Designing a nanobody against a Comamonas nucleotidyltransferase domain protein

The target is a polymerase beta nucleotidyltransferase domain-containing protein from an unclassified Comamonas.

Target sequence: MWGYARFTELGLLIQVAAQVKTDMTLINIQQLKEIGPEIRAMALTHGCINPRIFGSVASGSNMASSDIDIVIDALPGTSLLAIIRLEAALQERFQLPFQVLTAKSLPIAWRNKALATAVSI

Starting nanobody, numbered sequentially along the chain: QVQLQESGGGLVQAGGSLRLSCAASGNTSSILAMGWYRQAPGKEREFVAGIMRDMIKYADSVKGRFTISRDNAKNTVYLQMNSLKPEDTAVYYCAAILRRTGQLYWGQGTQVTVSS

Structure prediction before any mutation:
Amino acid sequence: MWGYARFTELGLLIQVAAQVKTDMTLINIQQLKEIGPEIRAMALTHGCINPRIFGSVASGSNMASSDIDIVIDALPGTSLLAIIRLEAALQERFQLPFQVLTAKSLPIAWRNKALATAVSI
Amino acid sequence: QVQLQESGGGLVQAGGSLRLSCAASGNTSSILAMGWYRQAPGKEREFVAGIMRDMIKYADSVKGRFTISRDNAKNTVYLQMNSLKPEDTAVYYCAAILRRTGQLYWGQGTQVTVSS
Repeated sequence: MWGYARFTELGLLIQVAAQVKTDMTLINIQQLKEIGPEIRAMALTHGCINPRIFGSVASGSNMASSDIDIVIDALPGTSLLAIIRLEAALQERFQLPFQVLTAKSLPIAWRNKALATAVSI
Repeated sequence: QVQLQESGGGLVQAGGSLRLSCAASGNTSSILAMGWYRQAPGKEREFVAGIMRDMIKYADSVKGRFTISRDNAKNTVYLQMNSLKPEDTAVYYCAAILRRTGQLYWGQGTQVTVSS
């Protein structure tokens, strides 16, 4: 199994049907780096670059129910709709609970620290 | 759209405590960060405390006295204010920032008055 179902009741049922009971493993940063080239390509087609993992997955403190925060830079002219579509596309393609953040949305109080601790993929 | 509703303000003697609540509604899944600002008469609105994912920050003037916490199931943040001083008197505003745009939303504010 190369992706994980969304953390919903239906997503769990689908995963059991495809793989016996082995599959409630926590996603980690190394697994995300393996799909990094595809994430970068998908981001670029939506006008977004420099995907970096932020939050609990980057620090290794995540739980199975945790969202996966991806910080991106939006190229000039990239619409909000494109960013929404990127998030949906990542969720559908990988069956993981991705949430897309923009670097500019990070409050100034935390921006430098958050970006310094984010992990490039 | 996100709507924010504060509660818990009031009159309290110096040294006392209050707990503010801010309930978010609407498009709450898009919220990146929530926090508290305050504005005393004749002064500019200033940052008090904020929470972004697992990161918390306080203004120096409230460290050790105020605690921010979050109940994700209720989309609510709290500000526990202990050891209150007259200089804490202000209108306290809840704020939220959306993850995709950085757009900032404000509540209507709740008055906190600390008598000496």

All structures, and all verdicts on whether binding rises, falls or holds, are computed rather than measured.

1. Is changing the binder's glycine 50 to serine and isoleucine 97 to methionine favourable or unfavourable for binding? Prediction: strongly unfavourable. In the starting design, Gly50 of CDR2 grazes target Trp110, and Ile97 of CDR3 packs against target Pro107. The mutant cannot be placed reliably on the target, so its new contacts are unknown. The starting design remains the current lead.

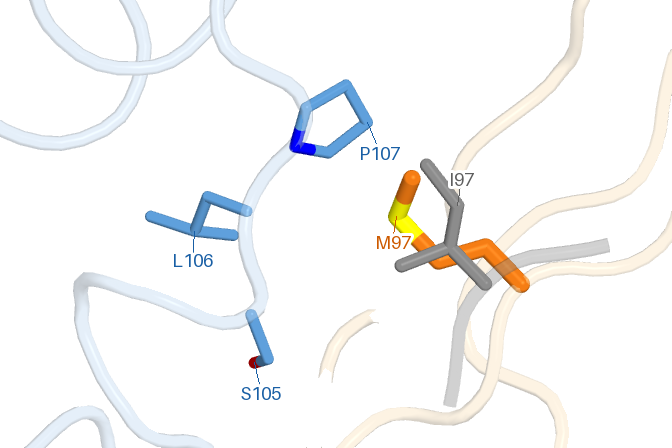
Isoleucine 97 to methionine near target Ser105, Leu106 and Pro107, with the old side chain gray, the new one orange and target residues blue. In every panel, a dashed line is a polar contact in that particular model; the text counts only contacts that most of the models share.

2. Does changing methionine 52 to glutamine and aspartate 54 to asparagine, both in CDR2, make a weaker binder? Prediction: yes, much weaker. Binder Met52 sits against a hydrophobic patch formed by target Phe54, Leu106, Pro107 and Trp110, while Asp54 only brushes target Ser56 and Ser61. No dependable complex emerges, perhaps because glutamine's polar amide suits that patch poorly.

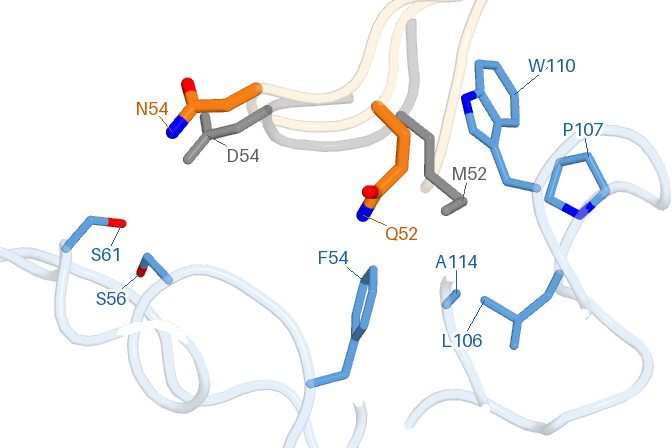
Methionine 52 to glutamine and aspartate 54 to asparagine, overlaid on the earlier pose near target Phe54, Ser56 and Trp110.

3. Would arginine 53 to histidine and arginine 99 to phenylalanine leave the binder binding any differently from the current lead? Prediction: yes, far more weakly. Binder Arg53 forms a salt bridge with target Asp69, hydrogen-bonds to target Gln99 and rests on target Phe54. Binder Arg99 pairs with target Glu87 and hydrogen-bonds to the backbone of target Val100. Neither replacement offers arginine's reach or dependable charge, which may explain why the binding arrangement becomes uncertain.

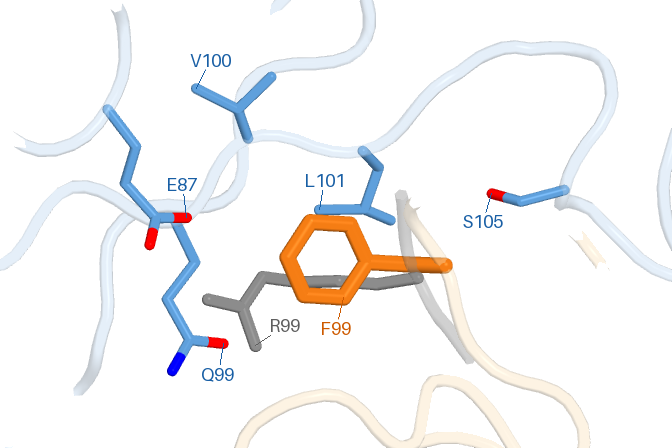
Arginine 99 to phenylalanine, overlaid on the earlier pose near target Glu87, Gln99 and Leu101.

4. Would a mutant with leucine 98 to phenylalanine and arginine 99 to glycine bind better or worse than the current lead? Prediction: much worse, with no trustworthy placement. Binder Leu98 merely skims target Ser105. Glycine at 99 has no side chain to pair with target Glu87 or lie along target Gln99 and Leu101, making it the likelier cause.

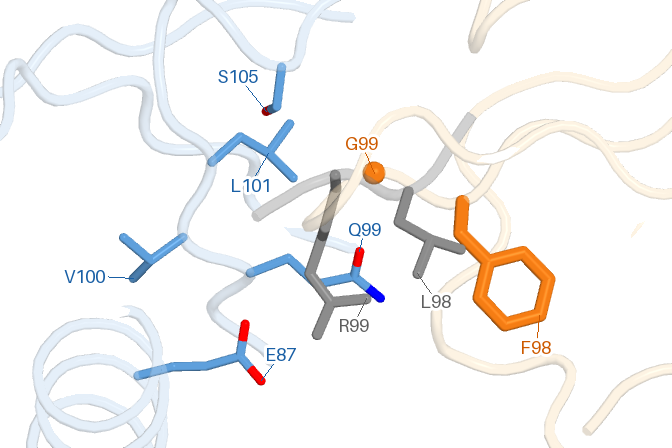
Arginine 99 to glycine and leucine 98 to phenylalanine near target Glu87, Leu101 and Ser105.

5. Is lysine 57 to tyrosine, with arginine 99 to phenylalanine, favourable or unfavourable? Prediction: highly unfavourable. Binder Lys57 in CDR2 leans on target Ala109 and Trp110, and the model cannot settle where this mutant sits. Every mutant lacking Arg99 so far fares badly, suggesting that its charge and hydrogen bonds matter, although each carries another replacement.

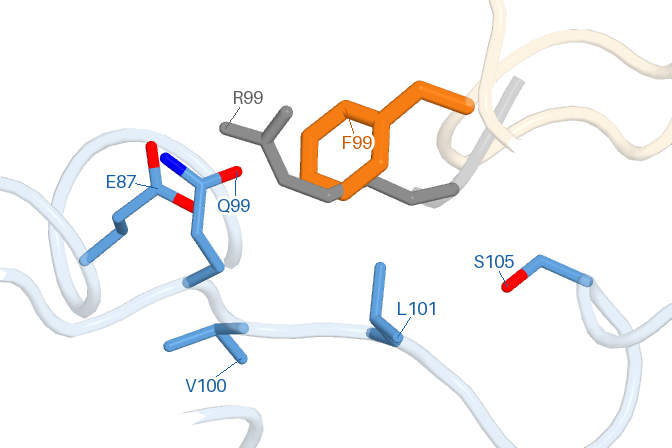
Arginine 99 to phenylalanine beside target Glu87, Val100 and Leu101.

6. Do arginine 53 to glutamine and leucine 98 to tyrosine weaken the binder? Prediction: yes, greatly, and the docking is unresolved. Glutamine can hydrogen-bond but cannot reproduce the salt bridge to target Asp69. That loss is a plausible cause, though a bulky ring at binder position 98 could also disturb CDR3.

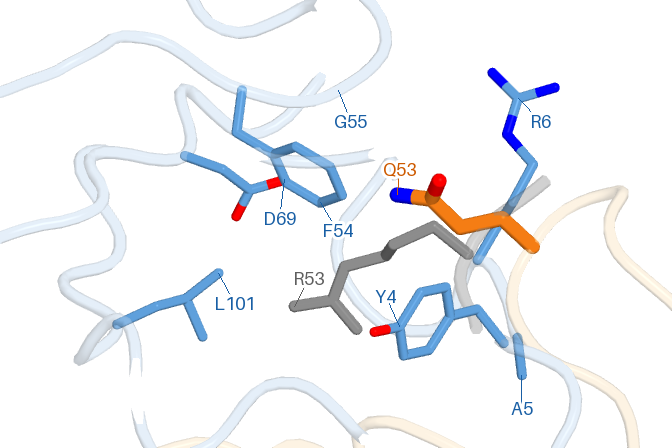
Arginine 53 to glutamine near target Phe54, Asp69 and Leu101.

7. Would alanine 33 to isoleucine and methionine 55 to glutamate change how the binder binds? Prediction: yes, it binds more weakly. Binder Ala33 in CDR1 lightly touches target Pro107 and Trp110, while Met55 in CDR2 packs against target Phe54, Trp110 and Lys113. With no reliable structure to inspect, crowding at 33 and a charge against the aromatic rings are both possible explanations.

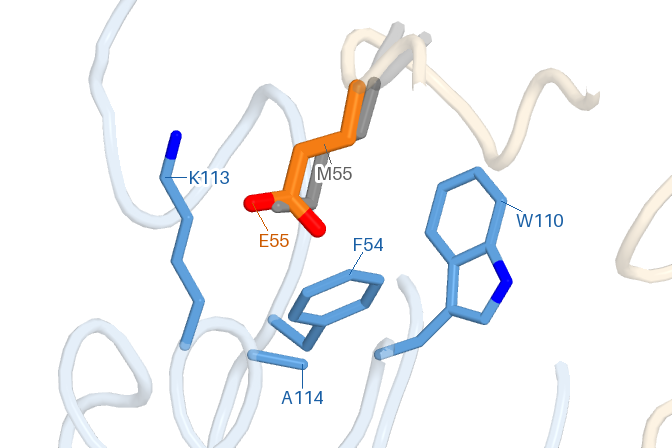
Methionine 55 to glutamate near target Phe54, Trp110 and Lys113.

8. Would a mutant with leucine 32 to proline and isoleucine 56 to valine bind better or worse than the current lead? Prediction: far worse, without a credible complex. Binder Leu32 nestles against target Leu101, Ser105 and Leu106, whereas Ile56 hardly reaches target Trp110. Proline is shorter and constrains the backbone, so it may both remove packing and reshape CDR1.

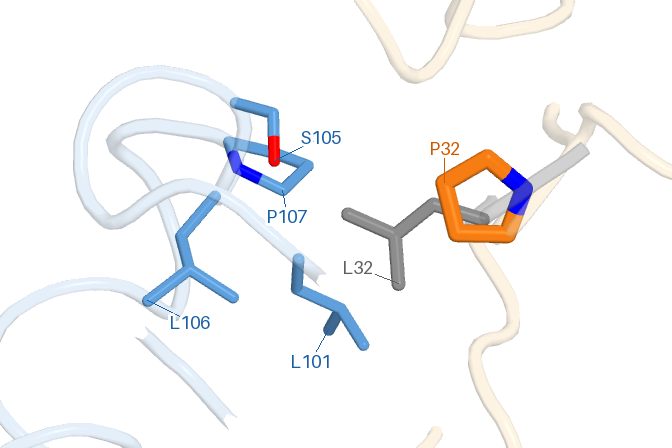
Leucine 32 to proline, overlaid on the earlier pose near target Leu101, Ser105 and Leu106.

9. Is methionine 52 to leucine, with arginine 100 to isoleucine, favourable or unfavourable? Prediction: favourable. Binder Leu52 keeps methionine's contacts with target Phe54, Leu106, Pro107 and Trp110. Ile100 in CDR3 retains packing on target Leu80 and Ile83 and a backbone hydrogen bond to target Thr102, but gives up arginine's contact with target Ile84 and salt bridge to Glu87. Binder Lys57 also slips off target Ala109. Less flexible, nonpolar side chains may suit these greasy surfaces well enough to outweigh the losses. Both replacements enter the current lead.

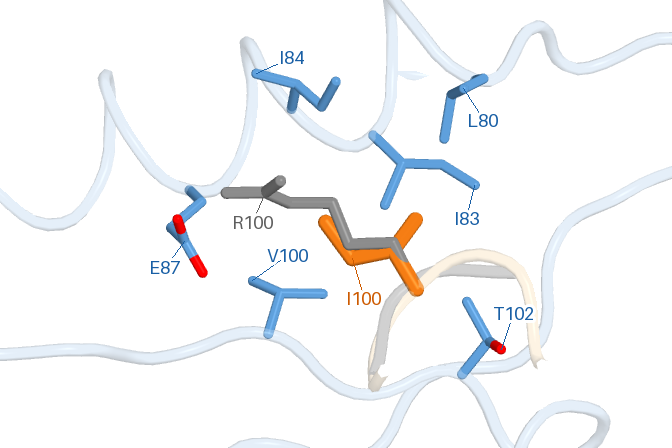
Arginine 100 to isoleucine near target Leu80, Ile83, Ile84 and Glu87.

10. Do threonine 28 to isoleucine and alanine 33 to serine, both in CDR1, make a weaker binder? Prediction: no, a stronger one. Neither position holds a steady contact with the target before or after, so the contacts do not explain the gain. An effect on loop shape is conceivable. This mutant becomes the current lead.

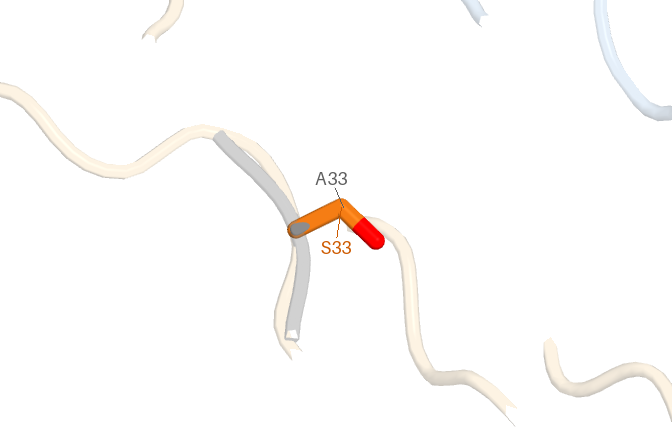
Alanine 33 to serine, with no target residue near enough to draw.

11. Would leucine 32 to phenylalanine and lysine 57 to leucine leave binding any different from the current lead's? Prediction: yes, much weaker. Binder Phe32 keeps leucine's partners and adds target Phe54, Leu57 rests on target Trp110, and binder Phe47 reaches target Ala109. However, binder Met55 leaves Trp110, and Arg99 loses its backbone-to-backbone hydrogen bond with target Thr102. The added packing may come at the cost of displacing useful neighbours.

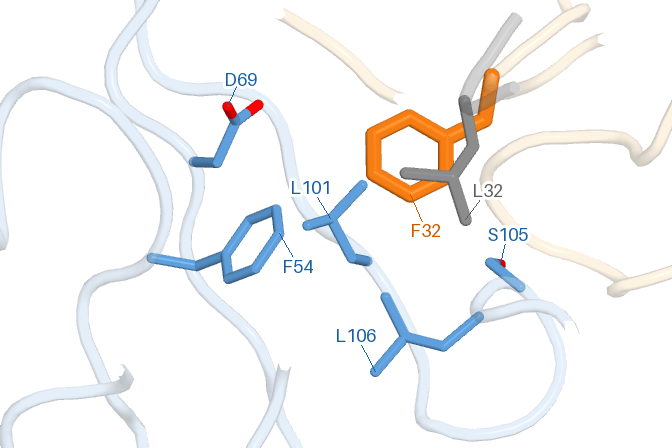
Leucine 32 to phenylalanine among target Phe54, Leu101 and Leu106.

12. Would a mutant with isoleucine 51 to glutamate and isoleucine 100 to tyrosine bind better or worse than the current lead? Prediction: much worse. Binder Tyr100 adds contact with target Ile84 and a hydrogen bond to target Glu87, but loses the backbone bond to target Ser105. Position 51 still only grazes target Trp110, yet neighbouring Leu52 loses target Leu106 and Pro107, and Met55 loses target Ala114. Position 51 usually points into a nanobody's core, so a charge there may distort CDR2.

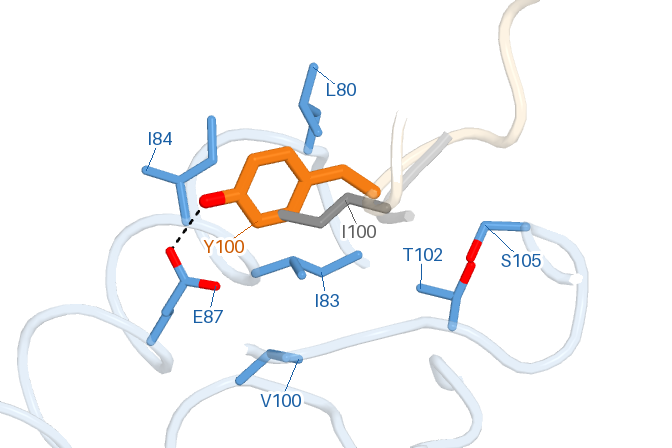
Isoleucine 100 to tyrosine near target Leu80, Ile83, Ile84 and Glu87.

13. Is glycine 50 to arginine, with glycine 102 to serine, favourable or unfavourable? Prediction: very unfavourable, with the binder's position left in doubt. Binder Gly50 lies close to target Trp110, and the backbone of Gly102 in CDR3 hydrogen-bonds to target Ser105. Either site may need glycine's small size or backbone freedom.

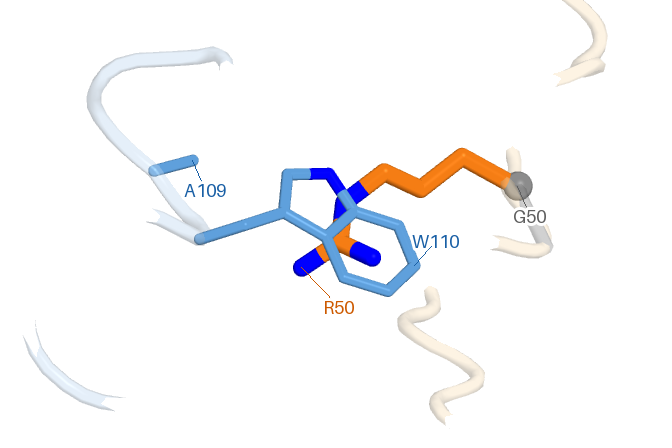
Glycine 50 to arginine, overlaid on the earlier pose near target Ala109 and Trp110.

14. Do serine 29 to phenylalanine and isoleucine 51 to alanine weaken the binder? Prediction: yes, it is weaker. Before and after, binder position 29 in CDR1 only skims target Gln99, and position 51 target Trp110. Binder Leu52 again loses target Leu106, which hints that Ile51 supports the loop from behind.

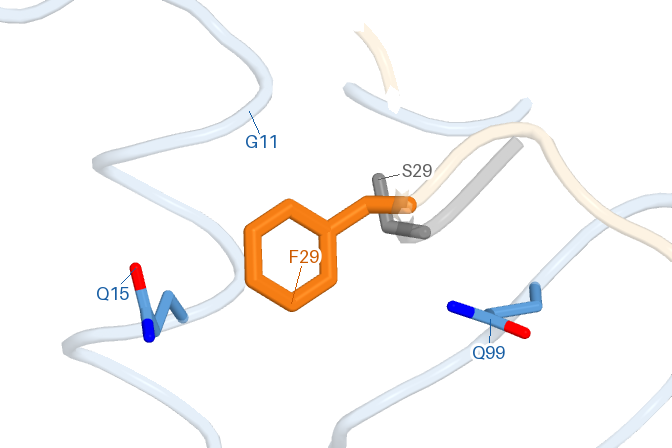
Serine 29 to phenylalanine near target Gly11, Gln15 and Gln99.

15. Would leucine 52 to isoleucine and glycine 102 to arginine alter binding relative to the current lead? Prediction: yes, it becomes far weaker, and no convincing arrangement is found. Isoleucine branches nearer the backbone than leucine or methionine and might fit poorly against target Phe54 and Trp110. Equally, losing binder Gly102 may upset its backbone bond to target Ser105.

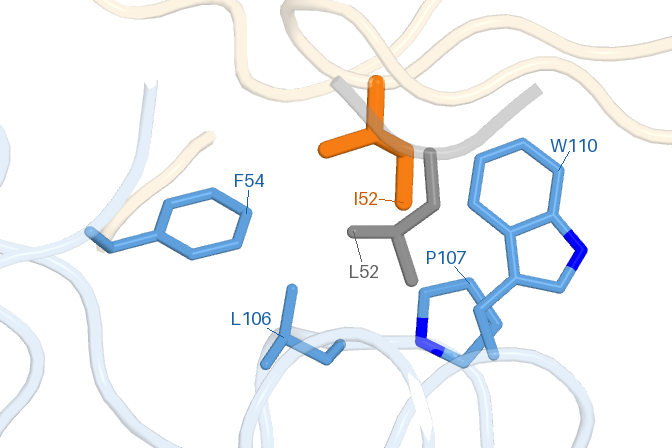
Leucine 52 to isoleucine against target Phe54, Leu106, Pro107 and Trp110.

16. Would a mutant with isoleucine 97 to arginine and threonine 101 to serine, both in CDR3, bind better or worse than the current lead? Prediction: better. Binder Arg97 still packs against target Pro107, and Ser101 against target Leu80, while Ile100 shifts from target Leu80 to Ile84. No new salt bridge appears, so a subtle reseating of the loop may be responsible. Both replacements are carried into the current lead.

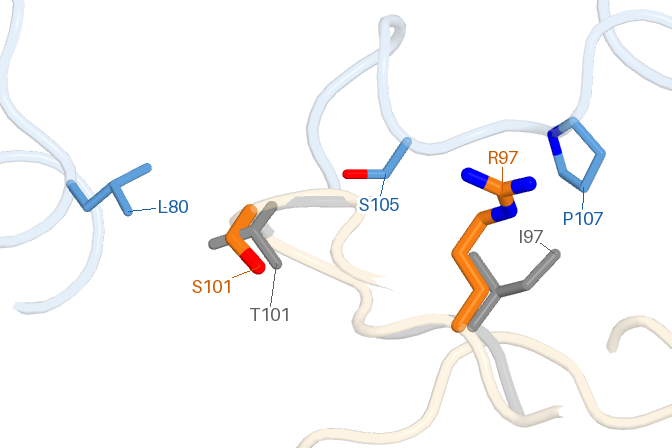
Threonine 101 to serine and isoleucine 97 to arginine near target Leu80, Ser105 and Pro107.

17. Is serine 33 to asparagine, with leucine 52 to glycine, favourable or unfavourable? Prediction: strongly unfavourable. Binder Asn33 adds only a faint touch on target Trp110 to serine's on Pro107, while Gly52 abandons the hydrophobic patch. The backbones of binder Leu98, Ile100 and Gly102 also lose their hydrogen bonds to target Ser105, suggesting that packing at 52 helps seat CDR3 too.

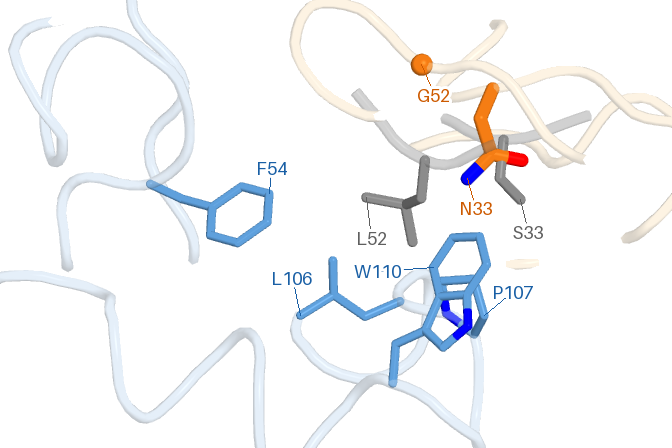
Leucine 52 to glycine and serine 33 to asparagine near target Phe54, Pro107 and Trp110.

18. Do glycine 50 to leucine and arginine 97 to lysine make a weaker binder? Prediction: yes, weaker. Binder Leu50 now presses on target Pro107 and Trp110. Lys97 leaves Pro107 for target Ser105 and the backbone of target Lys104, coming near the like charge of target Arg111. Meanwhile binder Leu52 loses target Leu106, Met55 loses target Ala114, and Leu98 loses its bond to Ser105. Crowding, repulsion or both could be responsible.

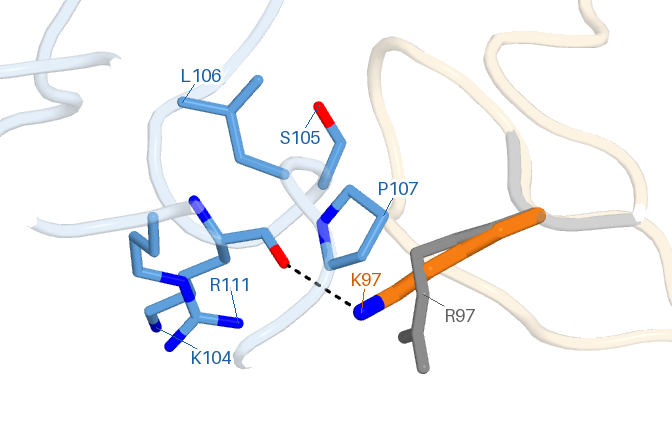
Arginine 97 to lysine near target Lys104, Ser105, Pro107 and Arg111.

19. Would serine 29 to aspartate and isoleucine 51 to valine leave the binder binding any differently from the current lead? Prediction: no, essentially the same. Binder Asp29 and Val51 keep their predecessors' marginal contacts with target Gln99 and Trp110, respectively. Valine, branched and nonpolar like isoleucine, may preserve support for CDR2 that glutamate and alanine do not. The current lead stays unchanged.

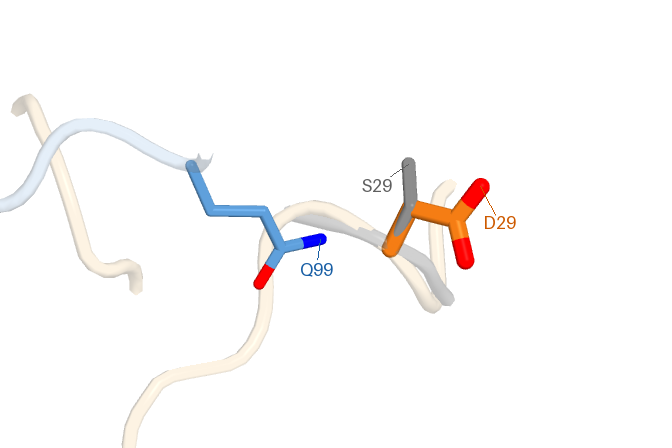
Serine 29 to aspartate beside target Gln99.

The best design is mutant 16, predicted to bind far better than the start and modelled with a confident interface. It combines threonine 28 to isoleucine, alanine 33 to serine, methionine 52 to leucine, isoleucine 97 to arginine, arginine 100 to isoleucine and threonine 101 to serine.

Final sequence: QVQLQESGGGLVQAGGSLRLSCAASGNISSILSMGWYRQAPGKEREFVAGILRDMIKYADSVKGRFTISRDNAKNTVYLQMNSLKPEDTAVYYCAARLRISGQLYWGQGTQVTVSS

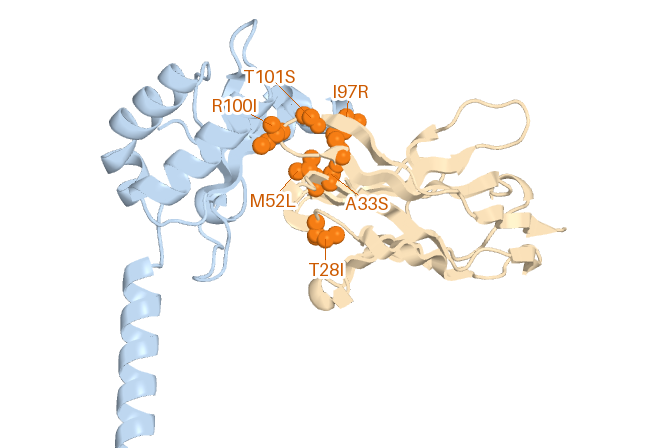
The final complex, with the target pale blue, the binder pale orange and side chains that differ from the start shown as orange spheres.

What does this target want from a binder? Because replacements came in pairs, each preference is an inference. The predictions favour nonpolar side chains on the surface around target Phe54, Leu101, Leu106, Pro107 and Trp110, supplied by binder Leu32, Leu52 and Met55, with Lys57 and Arg97 packing alongside. They favour arginines at binder positions 53 and 99, paired with target Asp69 and Glu87. Binder Ile100 and Ser101 suit the target helix bearing Leu80, Ile83 and Ile84, while the CDR3 backbone hydrogen-bonds to target Thr102 and Ser105.

Around these contacts, the predictions favour glycine at binder positions 50 and 102, a small residue at 33, and isoleucine or valine at 51. They argue against removing Arg53 or Arg99, putting polar or tiny residues at 52, and adding aromatic bulk at 32, 98 or 100, especially when a new contact comes at the expense of established ones.